# An antibody Fv against a Rhizobium DUF6894 protein

The target was the DUF6894 domain-containing protein from Rhizobium sp. BK313.

Target sequence: MTKVFFTTTDKDGVIVGDTGYDYPDLIAAIAQAKATLAEMASDNIPLQAGDVLSVSIENVRRDTVATMRLVFQIEFPTSAV

Starting Fv, numbered sequentially along each chain: VH: QVQLQQSDAELVKPGASVKISCKASGYDIIASYMHWAKQKPEQGLEWIGYIFLLVDYIKYNEKFKGKATLTADKSSSTAYMQLNSLTSEDSAVYFCKRGIDDHWGQGTTLTVSS VL: DIQMTQSPASLSVSVGETVTITCRASENINGYLAWYQQKQGKSPQLLVYAASNLADGVPSRFSGSGSGTQYSLKINSLQSEDFGSYYCQHGYGGTRTFGGGTRLEIK

Backbone model:
Amino acid sequence: MTKVFFTTTDKDGVIVGDTGYDYPDLIAAIAQAKATLAEMASDNIPLQAGDVLSVSIENVRRDTVATMRLVFQIEFPTSAV
Amino acid sequence: QVQLQQSDAELVKPGASVKISCKASGYDIIASYMHWAKQKPEQGLEWIGYIFLLVDYIKYNEKFKGKATLTADKSSSTAYMQLNSLTSEDSAVYFCKRGIDDHWGQGTTLTVSS
Amino acid sequence: DIQMTQSPASLSVSVGETVTITCRASENINGYLAWYQQKQGKSPQLLVYAASNLADGVPSRFSGSGSGTQYSLKINSLQSEDFGSYYCQHGYGGTRTFGGGTRLEIK
């Protein structure tokens, strides 16, 4: 088991988690971060162009070991709308 | 399957506090926002706030700051809402709700009577 | 906070009729709007999310539309199970606000 901490970023800013959660490995923690990122996107839909949601995974020393980002972009073709 | 089971109806006196529970099953409660809402008879729904356990974050509707306190416990998979300094205006049905999807608790009726 | 004005407050209609319920936001909410149905004594259930997307299992007689500050829920060919209350809710920004609700009653 490895203990990790999470930090999220959304339209309300950066939120640093103080509670550690135990996972078998980093791959399992990434799976959690992906699931959470999907839920964050769902709760904030629709996003504005250029908006970024992120979930960062930190080790027990509070070093960031992975960051998942969801970047929303709108592209308008010149012939449409 | 996702299920949110709320605690039973409460009858309490003015000035007391109450703690309503919402037990989640079928998913990990740290992964999602847990929202709470209030509904009085013949009135609309009011959003109280949410708790996001992954990062220990709570957001309140300004109307409910000081009235409601949101907590949760991963080990029991349960979210809680405490309501303080109860008055008759707090008599309502209270719902917990997972994110934007269609997973609501069944509601907990709170009656505040003298 | 963003205010949501929902109309009408109530409707009395017959099975088979078509109804439209509207919500107006006090400022642009960019399609961050959901519609819920609530039966007497039950929790609300999601009908429409992101203004126009039907939730899973919702009949095609329901449709949502709108943009900016103006949004509508349309129910074609009303069925007996469609009677109840309807609420819109914005999800724009960090806050949430419900509309005042519409009670849909059988004539």

All structures and the effects of every sequence change were inferred by computation, not measured.

## Step 1

The first swaps were heavy-chain I30→V/Y50→K and light-chain R96→W. I30 rested against target Y21, Y50 grazed target D12, and R96 held target D43 through a salt bridge and a hydrogen bond to its backbone.

Predicted affinity worsened, and the starting design was kept. The variant had no reliable pose to inspect. Tryptophan cannot replace arginine's charge pairing, a plausible cost, but the three swaps were not separated.

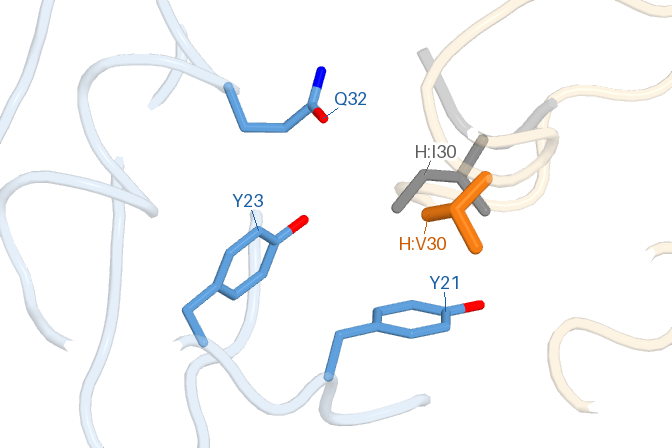
Heavy-chain I30→V near target Y21, Y23 and Q32, with the old side chain gray, the new one orange and target residues blue. In every panel, a dashed line is a polar contact in that particular model; the discussion ignores those that don't recur across predictions.

## Step 2

Heavy-chain Y33→S altered a CDR-H1 ring that lay against M40 and D43 on the target's helix.

The swap merited a look because it greatly impaired predicted binding, and it was dropped. No dependable pose emerged. Serine keeps a hydroxyl but lacks tyrosine's reach and broad face, so it probably left this stretch of helix uncovered.

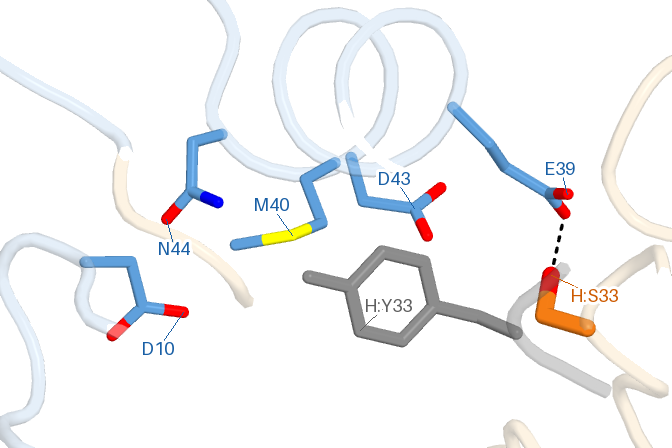
Heavy-chain Y33→S beside target D10, M40 and D43.

## Step 3

Heavy-chain I100→L was paired with light-chain G93→R. I100, in CDR-H3, leaned on target S42, while G93, in CDR-L3, had no consistent partner.

With these swaps, the binder was predicted to bind more tightly, and it became the best design so far. The L100 backbone hydrogen-bonded to target D43, and R93 just reached target D12. Leucine's different branching may have let its loop settle, or arginine may have suited the acidic neighborhood; neither was tested alone.

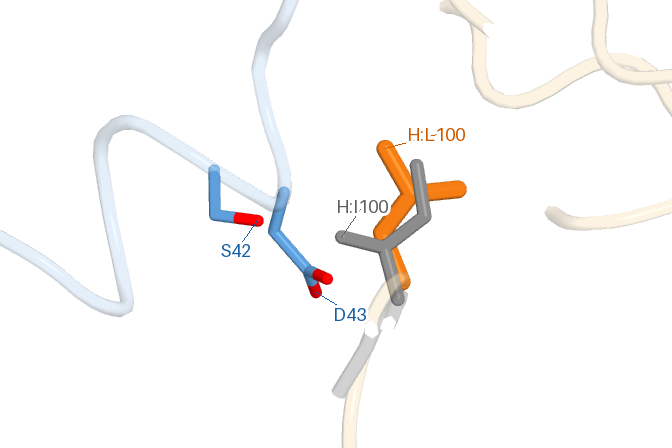
Heavy-chain I100→L beside target S42 and D43.

## Step 4

A single change was made in CDR-H1: heavy-chain A31→S. The alanine sat against A35 and T36 of the target's helix.

The predicted outcome was an improvement, and the swap was carried forward. Serine preserved both contacts and added hydrogen bonds to target Q32 and T36. Its hydroxyl probably satisfied these polar neighbors while demanding little extra room.

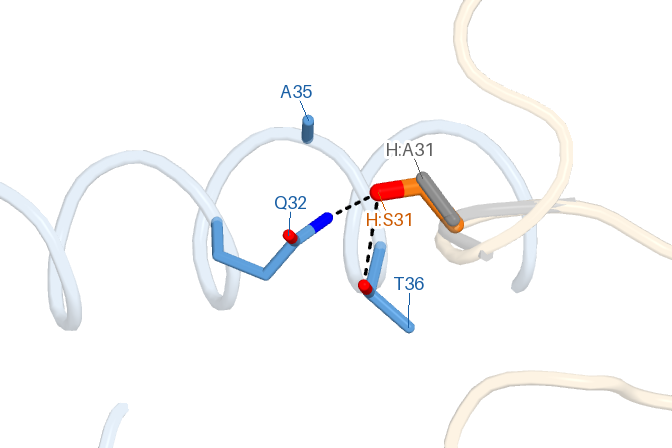
Heavy-chain A31→S among target Q32, A35 and T36.

## Step 5

Next came heavy-chain S31→V/G99→L. S31 hydrogen-bonded to target Q32 and T36, and G99, in CDR-H3, only brushed target D43.

Modelled affinity fell sharply, and both swaps were discarded. V31 still touched target A35 and bonded to T36 through its backbone, but the bonds from heavy-chain positions 28 and 31 to target Q32 disappeared. L99 pressed against target D43. Branched bulk against the helix, or a greasy group beside a carboxylate, could each have been responsible.

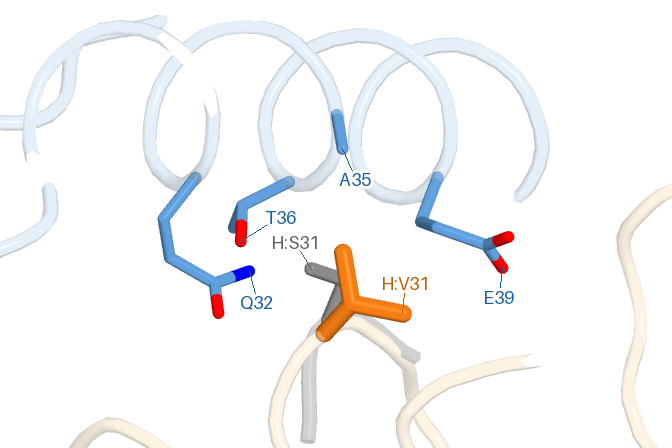
Heavy-chain S31→V near target Q32, A35 and T36.

## Step 6

Light-chain A50→K replaced a small CDR-L2 residue nestled against P46 in a target loop.

This swap was notable for severely weakening predicted binding, and the alanine stayed. Lysine found no lasting partner, and light-chain Y32 lost its hydrogen bond to the backbone of target P46. A long, charged chain apparently fitted poorly where a methyl group had met the nonpolar proline ring.

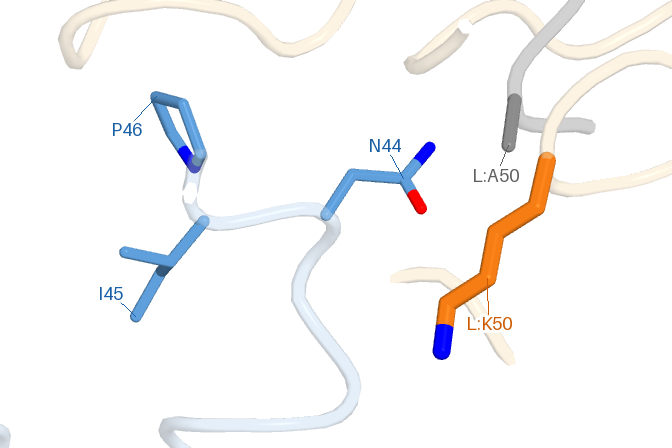
Light-chain A50→K near target N44, I45 and P46.

## Step 7

Heavy-chain L53→V/L54→F changed adjacent CDR-H2 residues. Both backbones hydrogen-bonded to target Y21, and L54 also lay among target F6, Y21, Q32 and T36.

With this pair, the binder was expected to bind far less tightly, so neither was kept. It could not be placed on the target with confidence. Phenylalanine may have crowded the space between strand and helix, although valine could also have distorted the loop.

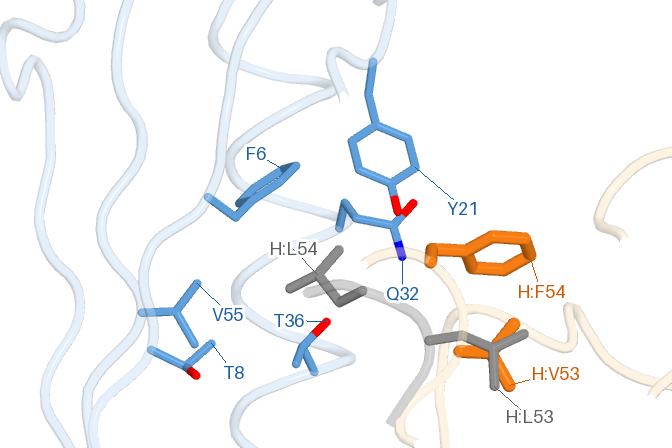
Heavy-chain L53→V/L54→F, laid onto the earlier design's pose, near target F6, Y21, Q32 and T36.

## Step 8

Both chains were changed, with heavy-chain S31→A and light-chain N30→D/G91→S. S31 bonded to target Q32 and T36, the N30 backbone bonded to target Q48, and G91 had no regular contact.

The computed outcome was essentially no change, and the best design so far stood. A31 kept its fit against the helix without the hydrogen bonds, D30 skimmed target P46 and Q48, and S91 skimmed target I45. Either the serine's advantage was dispensable here or the light-chain swaps offset its loss.

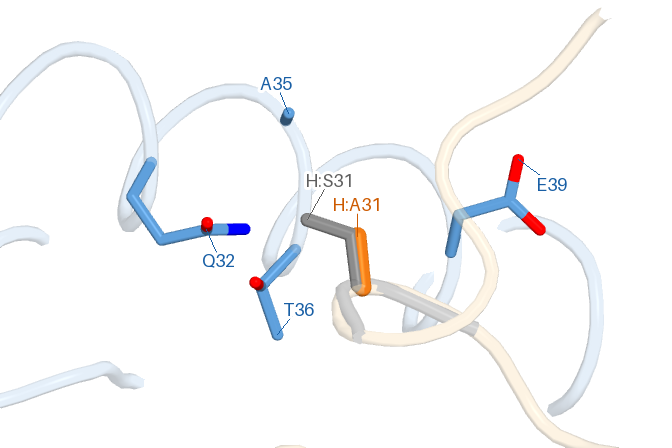
Heavy-chain S31→A near target Q32, A35 and T36.

## Step 9

Heavy-chain D56→N removed the charge from a CDR-H2 residue that hydrogen-bonded to target T19.

Predicted affinity declined, and aspartate was retained. Asparagine made only glancing contact with target D18 and T19, while heavy-chain L54 and K74 lost their bonds to target Y21. An amide accepts hydrogen bonds less strongly than a carboxylate, which may have loosened this edge of the interface.

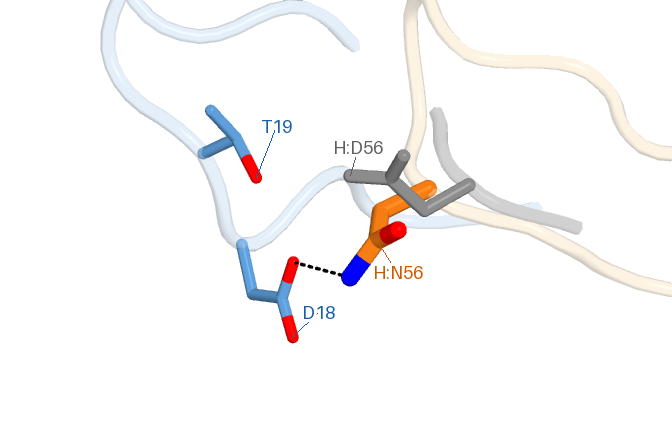
Heavy-chain D56→N beside target D18 and T19.

## Step 10

Heavy-chain S31→N/L53→F/K59→I altered the serine bonded to target Q32 and T36, a leucine whose backbone bonded to target Y21, and a lysine salt-bridged to target D12.

The combination deserved a look because it hardly moved predicted binding; it was not adopted. N31 touched the helix without hydrogen-bonding, I59 lost contact, and F53 preserved the backbone bond, which needs no particular side chain. A new bond from the light-chain G91 backbone to target K11 may have offset some losses.

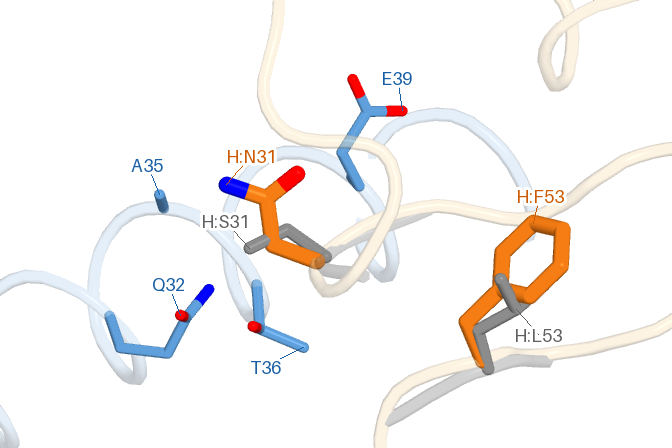
Heavy-chain S31→N/L53→F, with target Q32, A35, T36 and E39.

## Step 11

Heavy-chain L100→R accompanied light-chain G94→A. The L100 backbone bonded to target D43, and G94 lightly touched target K11 and D12.

With these swaps, the modelled binder held the target much less tightly, and both were set aside. R100 lay along target E39 and S42 but formed no salt bridge and lost the backbone bond. A94 gained contact and a backbone bond with target D12. An arginine without a charge partner may have been costly, though the alanine was not tested separately.

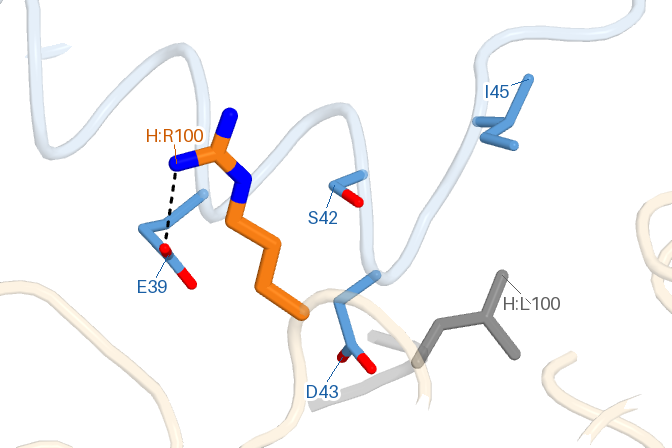
Heavy-chain L100→R near target E39, S42 and D43.

## Step 12

The heavy chain received Y33→F/R98→H. Y33 covered target M40 and D43 and by now hydrogen-bonded to target D10, while R98 formed a salt bridge with target E39.

The predicted result was a steep decline, and neither swap survived. The pose was too uncertain to interpret. Phenylalanine lacks the hydroxyl, and histidine is shorter than arginine and mostly uncharged, so either swap could have removed a polar anchor.

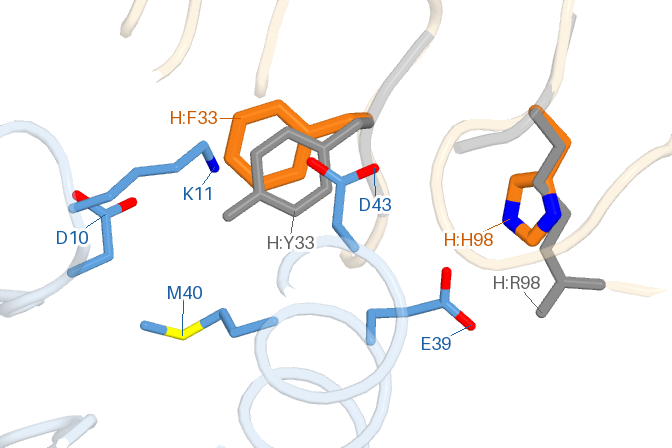
Heavy-chain Y33→F/R98→H, laid onto the earlier design's pose, near target D10, E39, M40 and D43.

## Step 13

Heavy-chain D101→L was combined with light-chain N30→D/G94→R. D101 had no steady partner, the N30 backbone bonded to target Q48, and G94 brushed target K11 and D12.

Computed affinity improved, making this the best design so far. R94 formed a salt bridge with target D10 and stretched across D12 and I15. L101 grazed target E39 and S42, and D30 barely reached the target. The new charge pair and the removal of an acid near target E39 were both plausible contributors, but neither was isolated.

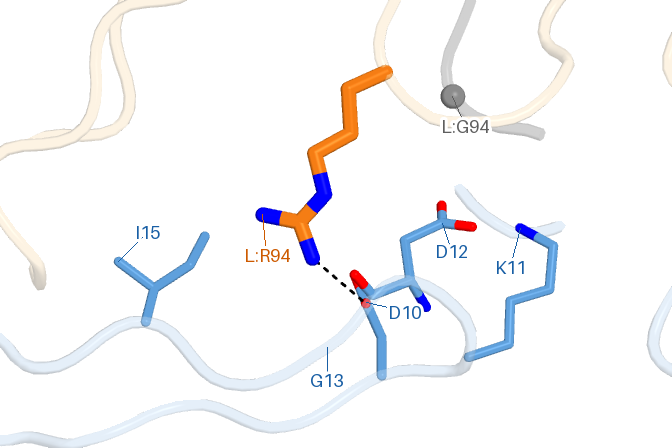
Light-chain G94→R near target D10, D12 and I15.

## Step 14

Light-chain G31→Y put a ring into CDR-L1, where glycine had made only fleeting contact with target P46.

The swap was of interest because it left predicted binding about the same, and it was not carried forward. Tyrosine settled against the proline, usually an agreeable pairing, but the added contact did not translate into a gain.

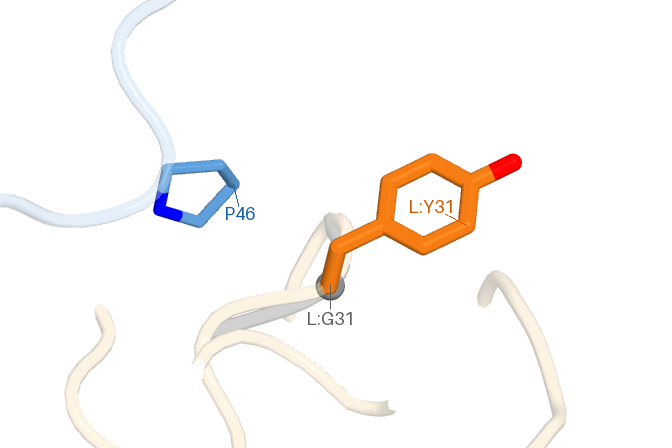
Light-chain G31→Y beside target P46.

## Step 15

Heavy-chain L54→W was joined by light-chain D30→W. L54 fitted among target F6, Q32 and T36, whereas D30 skirted target P46 and Q48.

With both tryptophans, the binder was predicted to bind far less tightly, and they were rejected. W30 remained peripheral. W54 reached further, to target T8, A33 and V55, but heavy-chain D28 and I30 lost target Q32, and heavy-chain S31 lost target A35. The larger ring may have pushed CDR-H1 off the helix, consistent with crowding in step 7, though both steps included a second swap.

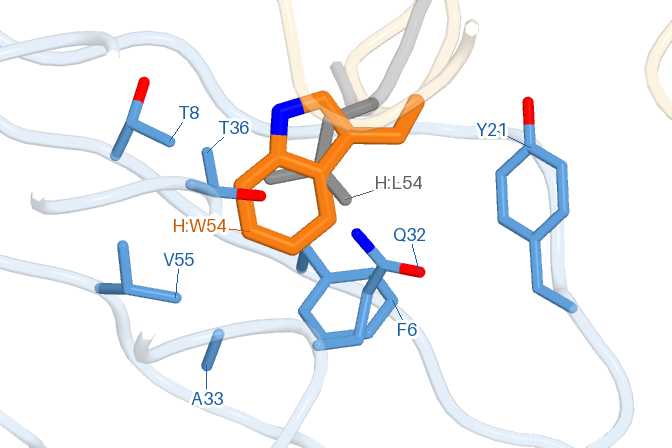
Heavy-chain L54→W among target F6, T8, Q32, A33, T36 and V55.

## What the target favors

The best design overall came from step 13 and was predicted to bind far better than the start, with a confidently modelled interface. It carried heavy-chain A31→S/I100→L/D101→L and light-chain N30→D/G93→R/G94→R.

Final sequence: VH: QVQLQQSDAELVKPGASVKISCKASGYDIISSYMHWAKQKPEQGLEWIGYIFLLVDYIKYNEKFKGKATLTADKSSSTAYMQLNSLTSEDSAVYFCKRGLLDHWGQGTTLTVSS VL: DIQMTQSPASLSVSVGETVTITCRASENIDGYLAWYQQKQGKSPQLLVYAASNLADGVPSRFSGSGSGTQYSLKINSLQSEDFGSYYCQHGYRRTRTFGGGTRLEIK

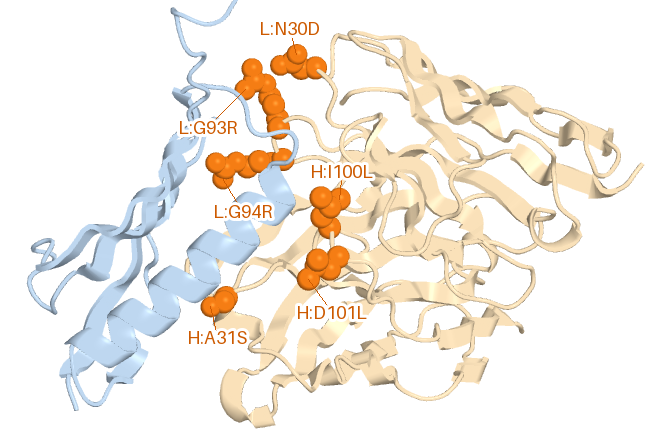
The final complex, with the target pale blue, the binder pale orange and side chains that differ from the start as orange spheres.

The predictions favored a snug hydrophobic center. Heavy-chain F52, L54 and V55 covered target F6, T8, I15, T36 and M40, and heavy-chain Y33 supplied a large ring against target M40 and D43. Small residues suited the close approaches: serine at heavy-chain 31 against the helix, and alanine at light-chain 50, which shared target I45 and P46 with light-chain Y32.

Around this center, the models favored well-placed polar partners. Heavy-chain D56 bonded to target T19, heavy-chain R98 paired with target E39, and light-chain R93, R94 and R96 paired with target D12, D10 and D43, respectively.

The clearest things to avoid were shrinking heavy-chain Y33, neutralizing heavy-chain D56 and putting lysine at light-chain 50. Combined swaps also cautioned, less conclusively, against aromatics at heavy-chain 54, bulk at heavy-chain 99, arginine at heavy-chain 100 and loss of the arginines at heavy-chain 98 or light-chain 96.